The starting design is a 92-residue minibinder that rests its third and fourth helices against its target, an HTH arsR-type domain-containing protein.

Target sequence: MLEAETTDSLSKLFKVLGDPTRIKILWALNVHDLCVLDICEVLGMTKSAVSHQLGTLKEAKLVKARREGKEVYYSLDDEHVKEIFETGIVHVSHRCKADF

Starting binder sequence: SEEARRAGRELDEAARRYREGKISAEEFLERALEAVERFPSLRPFAEAGREVYKLAVEKLSRKGYSPSKARAIARARLLKALKMVLDILSSQ

Modelled complex:
């Protein structure tokens, strides 16, 4: 039996992950640590929009920030986040192959 | 499927030629990205990956890495991010 608190926490996590824009940000950060302006360039987004999305991801503990000189860089929070994202990519890739 | 098997064969051939020194590491990366791009659901990830790769090379160069080292580091990171997908393709 899943505890109600665990069910709520897991539901909130997937709601945060269930956004195409946030998925694209996480993919970019899976490749390399990036600052806000880097993410804007990669995804064609405004600084305000990227900053808000990173705030949401940081609050959910999906990304972490570090200062490097004058800039703040973001990366995936830990190994579990990386594994969840990579497993999701594999899963959708299997469906593409299975549809062949 | 025929498309998945073709992608896997092309990827395995590229990997072999790279190990034999017949193509560059950059050419191997291009072949890997092309294999991923054959699949519409994965194409946006390859496209974003190309953009992040370019930024990573620029960032590393500004930190003082030689052009070849910057490309090698960025390449390794992108290939690592694609690892599970590439492993599935090569298992065909």
């Amino acid at each position: 039996m899943l505890e109600a608190e665990t069910t709520d926490s897991l539901s909130k996590l997937f709601k945060v992950l269930g956004d195409p824009t946030r998925i694209k940000i996480l993919w970019a950060l899976n490749v390399h640590d990036l600052c806000v302006l880097d993410i804007c360039e990669v995804l064609g987004m405004t600084k305000s929009a990227v900053s808000h999305q990173l705030g949401t991801l940081k609050e959910a503990k999906l990304v972490k920030a570090r200062r490097e000189g004058k800039e703040v860089y973001y990366s995936l929070d830990d190994e579990h986040v990386k594994e969840i994202f990579e497993t999701g990519i594999v899963h959708v890739s299997h469906r593409c192959k299975a549809d062949f | 499927s025929e498309e998945a098997r073709r992608a896997g064969r092309e990827l395995d051939e590229a990997a072999r030629r790279y190990r034999e020194g017949k193509i560059s590491a950059e050419e191997f990366l291009e072949r890997a990205l092309e294999a991923v791009e054959r699949f519409p659901s994965l194409r946006p990830f390859a496209e974003a990956g190309r953009e992040v790769y370019k930024l990573a090379v620029e960032k590393l160069s500004r930190k003082g890495y030689s052009p070849s080292k910057a490309r090698a580091i960025a390449r390794a990171r992108l290939l690592k991010a694609l690892k599970m997908v590439l492993d599935i393709l090569s298992s065909q």

On binder helix 3, F45 lies against target I23, W27 and I89, V52 meets target A28, V31 and V42, and K59 forms a salt bridge with target D38. On helix 4, R77 hydrogen-bonds to target H32, while A81 and L82 lean on target W27. Every structure and binding outcome here comes from prediction, and none has been measured. Each mutant is made from the incumbent, the best binder so far, and compared with it.

What does F45→M + L55→Y + A81→V do to affinity for the target? It lowers predicted affinity sharply. F45 and A81 both touch target W27 in the incumbent, and L55 lies on target D38. The mutant cannot be placed reliably. The larger side chains at 55 and 81 may crowd the interface, but no single mutation can be blamed.

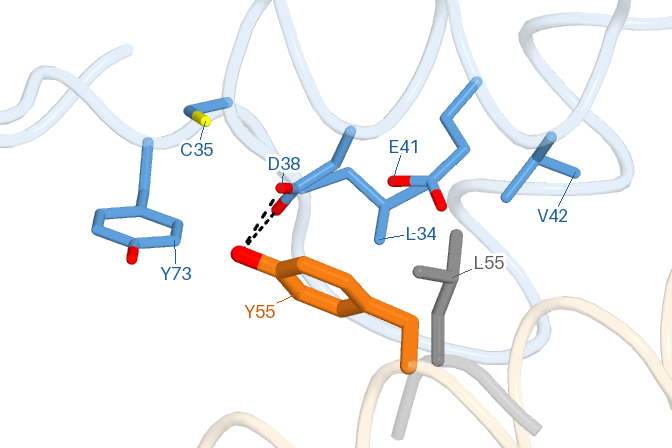
Binder L55→Y, with the old side chain in gray, the new one in orange and target residues, including L34, D38 and Y73, in blue. Throughout, dashed lines are the polar contacts of just the one model drawn; the text counts only contacts that most of the models share.

Would S1→Q + L42→M + F45→A be a step backward? Yes, predicted binding worsens. S1 and L42 only graze target F100 and S93, respectively, whereas F45 covers a hydrophobic patch. Trimming that ring to a methyl group is a plausible cost, though there is no dependable pose to confirm it.

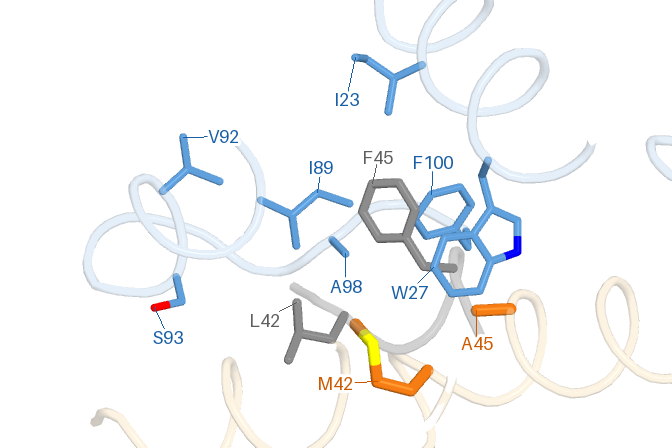
Binder F45→A + L42→M, with target I23, W27, I89 and S93.

If the incumbent acquires M84→D + V85→R, which way does binding move? Far downward, by prediction. M84 rests on target E86 and V85 brushes target I89, while the mutant's placement is uncertain. Aspartate may repel the target glutamate, and arginine would bring a charge to a greasy surface.

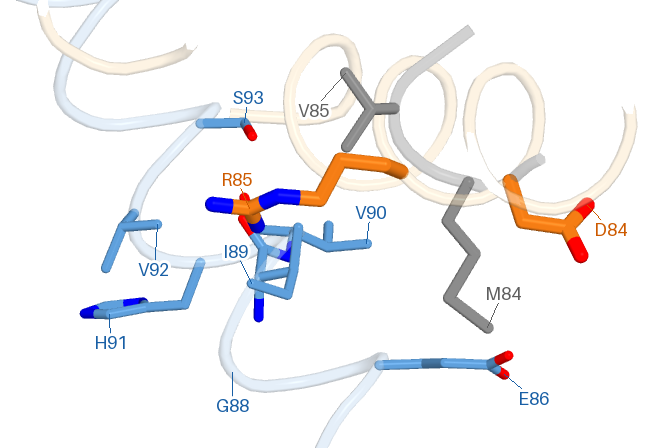
Binder M84→D + V85→R laid onto the incumbent's pose, with target E86, I89 and V90.

Does A48→M + K54→R weaken or strengthen the binder's grip? It greatly strengthens the predicted grip, and this mutant becomes the incumbent. A48 hardly reaches target W27 and V42, but M48 settles against both, along with target K24 and L43. Binder R77 also gains a hydrogen bond to the backbone of target V31. Neither residue at 54 makes a lasting contact here, so the likelier explanation is that the long, flexible methionine fills a hydrophobic gap, although it is not tested alone.

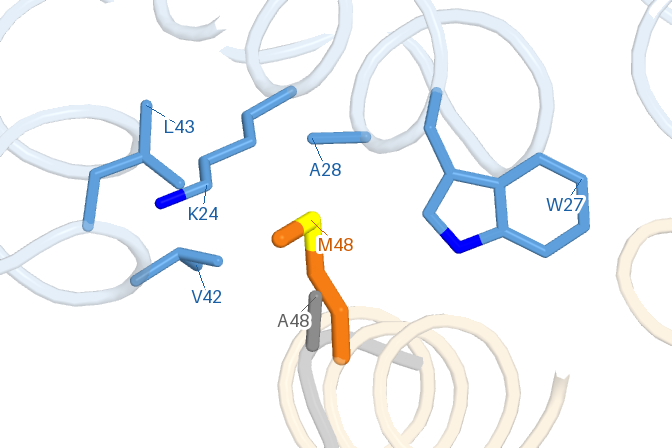
Binder A48→M, with target K24, W27, V42 and L43.

What is the call on F45→I + E51→A + V85→L: keep, cut or indifferent? Keep; predicted binding improves, and all three carry forward. The binder shifts, and position 45 trades target W27 and I89 for target F100. A51 touches target V42, where E51 had no stable partner. L85 reaches target W27 and F100, where V85 only skimmed target I89. Binder P44 and M48 also meet target F100, suggesting that a new nonpolar cluster outweighs the contacts that binder V52 gives up.

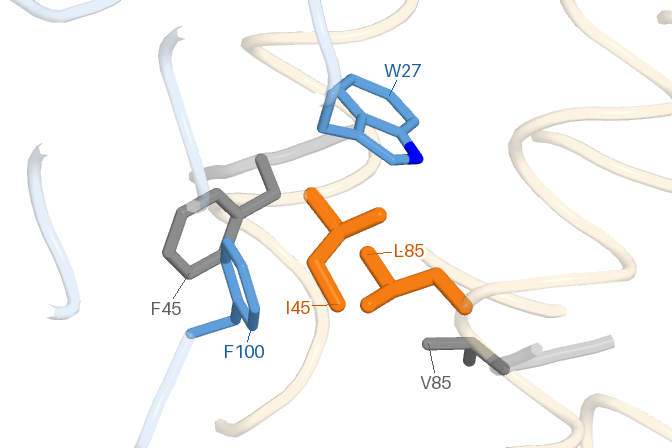
Binder F45→I + V85→L, with the old binder laid onto the new pose beside target W27 and F100.

How does A51→R + A81→F affect binding? It severely impairs predicted binding and leaves no trustworthy pose. A51 sits against target V42, while A81 lies on target W27 and hydrogen-bonds to it through the backbone. An alanine in contact marks a close approach, so there is probably little room for a long chain or a ring.

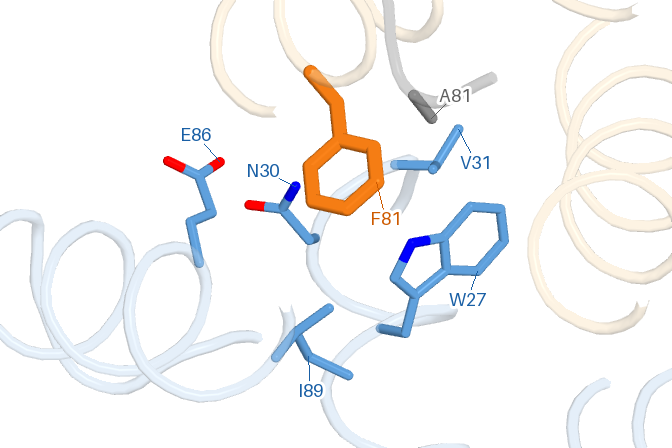
Binder A81→F, with target W27, N30, V31 and E86.

What happens to affinity with V52→P + K59→L + M84→Y? Predicted affinity falls steeply. In the incumbent, V52 contacts target A28 and V31, M84 contacts target F85 and E86, and K59 pairs with target D38 while hydrogen-bonding to target Y73. The new contacts cannot be read with confidence, but proline tends to disrupt a helix, and leucine can make neither of the lysine's polar bonds.

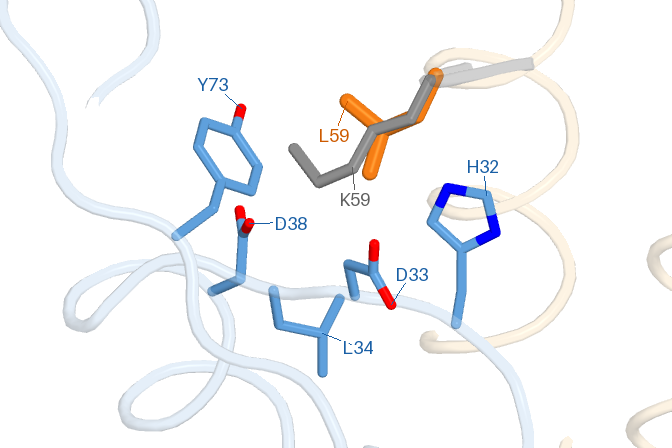
Binder K59→L laid onto the incumbent's pose, with target H32, L34, D38 and Y73.

Is M48→K + I88→R a step backward for this binder? Yes, a long one in the prediction. M48 nestles among target K24, W27, V42 and F100, and I88 lies on target I89. The mutant has no well-defined placement, perhaps because two nonpolar contacts become charged, one of them next to a target lysine.

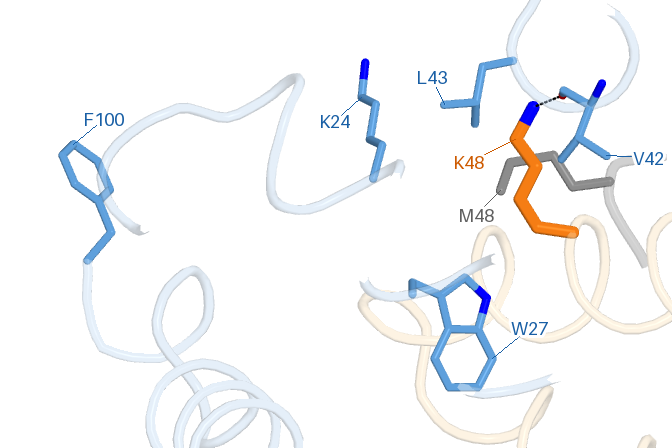
Binder M48→K, with target K24, W27, V42 and F100.

Suppose the incumbent takes on G49→I + L55→W: where does binding go? It is expected to drop a long way. G49 just reaches target W27, and L55 fits against target L34 and D38. Both mutations add bulk, which could hold helix 3 off the surface, though the mutant's pose is too uncertain to show this.

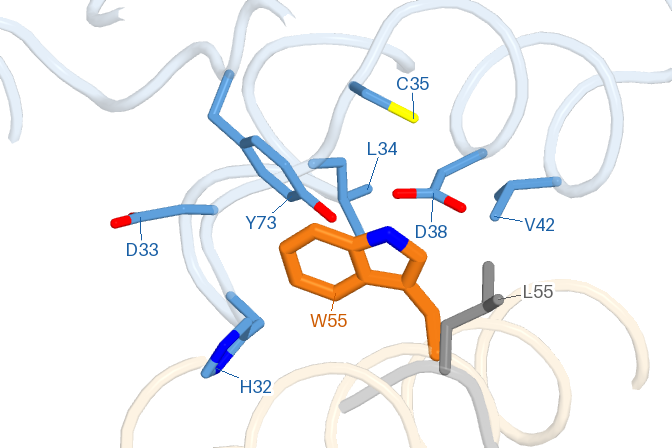
Binder L55→W laid onto the incumbent's pose, with target L34, D38 and V42.

Would R77→M + A81→K loosen or tighten the hold on the target? It loosens the modelled hold drastically, and no convincing pose emerges. R77 hydrogen-bonds to target H32 and the backbone of target V31, a role that methionine's side chain cannot fill. Lysine at 81 may also be too large for the space beside target W27.

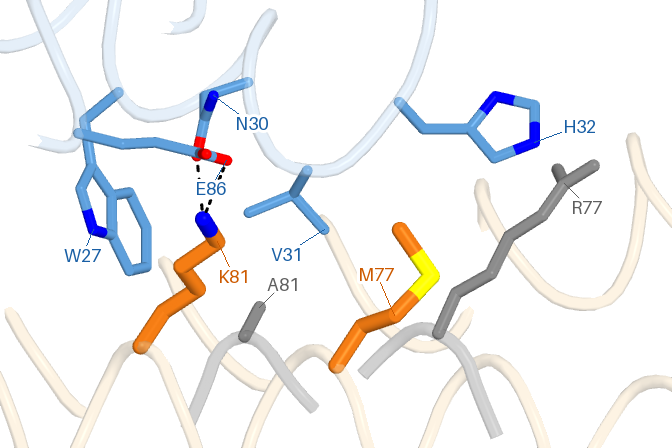
Binder R77→M + A81→K, with target W27, V31 and H32.

Keep, cut or indifferent on R77→H + A81→G? Cut; predicted binding worsens. H77 preserves the bond to the backbone of target V31 but loses the one to target H32. G81 retains its backbone bond to target W27 but has no methyl group to press against the ring. Each replacement seems to do only part of the old job.

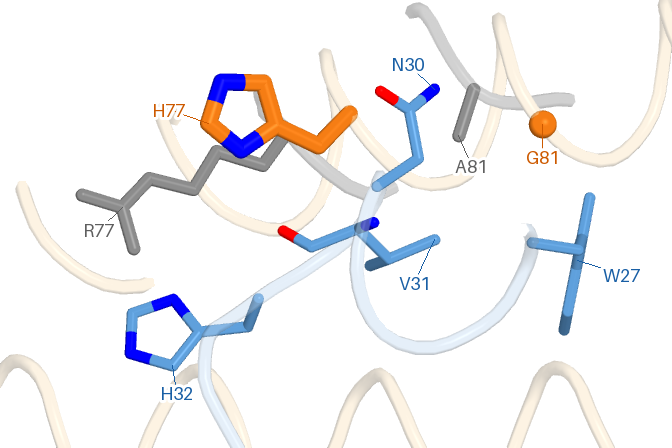
Binder R77→H + A81→G, with target W27, N30, V31 and H32.

What does R62→K + L82→S + L89→F do to binding? It impairs computed binding badly. K62 lacks the hydrogen bond from R62 to target Y73, and S82 scarcely reaches target W27, which L82 leaned on. Position 89 merely swaps a glancing contact with target A98 for one with target K24. Binder P44 and M48 also lose target F100, so the damage may be spread across the interface.

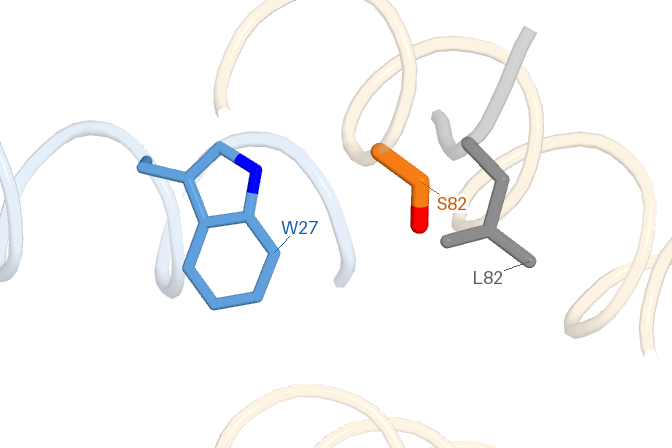
Binder L82→S, with target W27.

How does affinity respond to E47→R + L85→M? Predicted affinity rises, making this the new incumbent. M85 touches target W27 and F100 just as L85 did, position 47 has no persistent contact in either form, and binder L82 loses its contact with target W27. Methionine may adapt better to the two rings, but the contacts do not explain the gain.

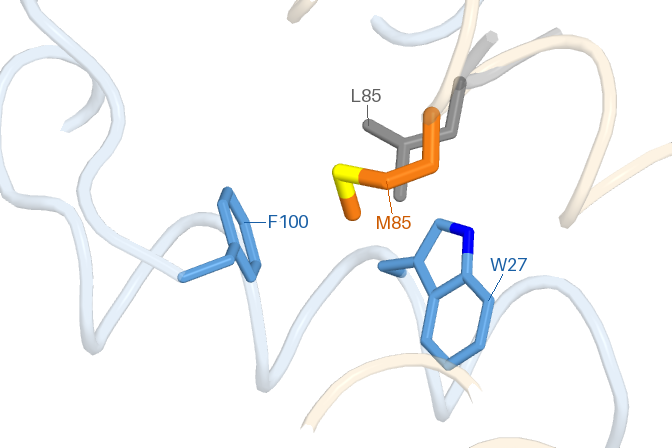
Binder L85→M, with target W27 and F100.

Would V52→K + L55→I + K59→L set the binder back? Yes, predicted binding is far worse, with no reliable pose. K52 would put a charge where valine meets target A28, V31 and V42. I55 changes the branching beside target L34 and D38, and L59 again removes the amine that bonds to target D38 and Y73. Any of the three could contribute.

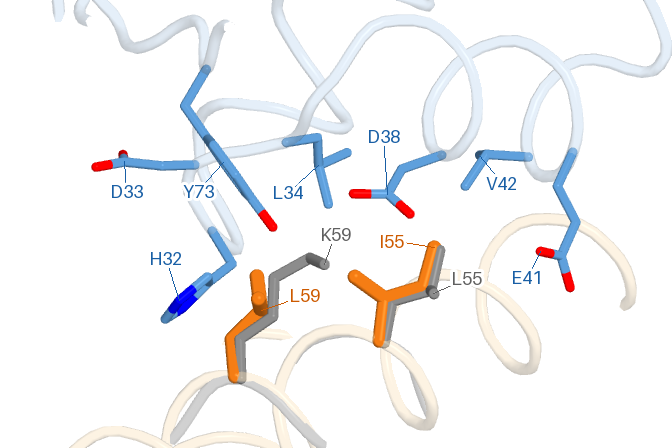
Binder L55→I + K59→L laid onto the incumbent's pose, with target L34, D38 and Y73.

With K59→H + A81→Y added to the incumbent, in which direction would binding move? Steeply downward, the prediction says. H59 hydrogen-bonds to target H32 and E68 but gives up the salt bridge to target D38. Y81 lies on target V31, losing both of alanine's interactions with target W27. The binder shifts, and its K80 ends up near the like charge of target K82. The new bonds apparently do not repay these costs.

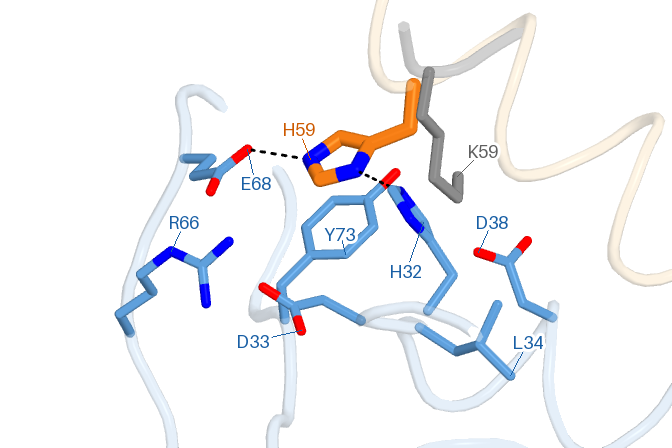
Binder K59→H, with target H32, D38, E68 and Y73.

Does M48→T + R62→W strengthen or weaken the grip? It weakens the predicted grip greatly. M48 spans target W27 and V42, whereas the shorter T48 reaches only the tryptophan. Position 62 has no consistent contact in this incumbent or in the mutant, which points to lost reach at 48 without proving it.

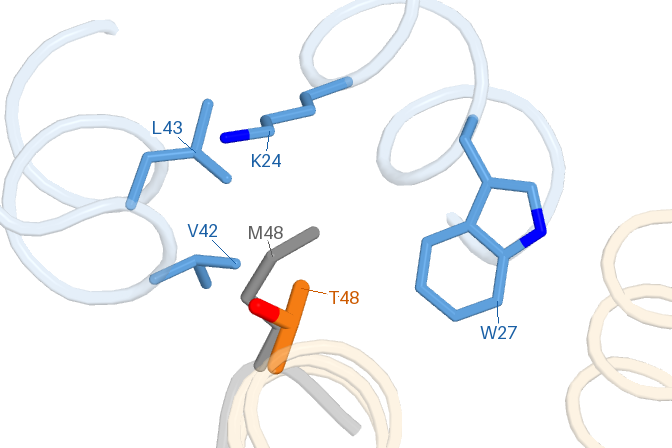
Binder M48→T, with target K24, W27, V42 and L43.

Is R54→D + M84→A one to keep, cut or shrug at? Cut; modelled binding is much worse. In this incumbent R54 forms a salt bridge with target E41, while D54 finds no partner. A84 only grazes target E86, where M84 covered target F85 and E86. The binder also moves, losing the hydrogen bonds from R77 to target V31 and from A81 to target W27, so the original pair may help hold it in position.

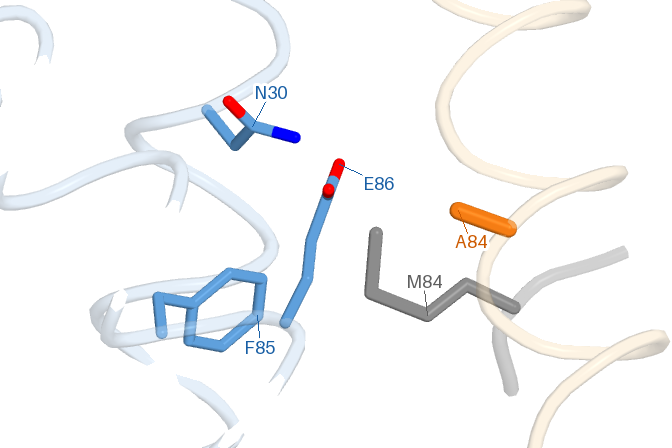
Binder M84→A, with target N30, F85 and E86.

The best design overall is the incumbent formed by E47→R + L85→M. Relative to the start it carries F45→I + E47→R + A48→M + E51→A + K54→R + V85→M. It is predicted to bind far better than the start, with a confidently modelled interface.

Final binder sequence: SEEARRAGRELDEAARRYREGKISAEEFLERALEAVERFPSLRPIARMGRAVYRLAVEKLSRKGYSPSKARAIARARLLKALKMMLDILSSQ

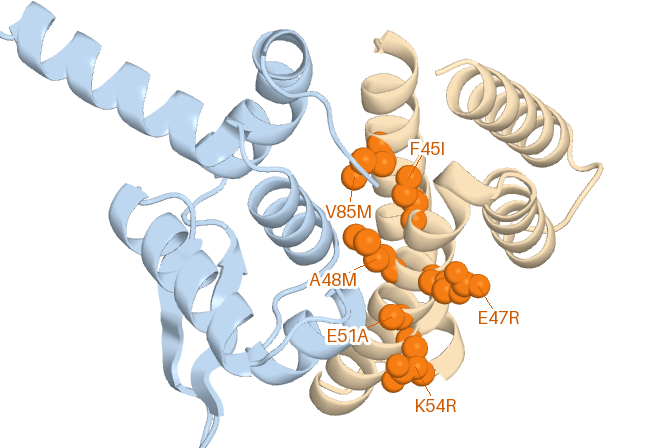
The whole final complex, with the target in pale blue, the binder in pale orange and the side chains that differ from the start as orange spheres.

The predictions favor a binder that covers target W27, V42 and F100 with well-fitted nonpolar side chains. That means a long methionine at binder position 48, methionine or leucine at 85, isoleucine at 45, alanine at 51 and valine at 52. Alanine appears to be the size that suits position 81, close against target W27. Binder L55, M84 and I88 extend the packing to target L34, F85 and I89, respectively.

Around this core, the predictions favor long, positively charged binder side chains: K59 for target D38 and Y73, R77 for target V31 and H32, and R54 for target E41. They disfavor added bulk at binder positions 49, 55 and 81, charge at 48, 51, 52, 84, 85 and 88, short side chains at 48 and 84, proline within helix 3, and loss of the polar bonds at 59 and 77. Because every mutant combines mutations, each of these single-position preferences remains an inference.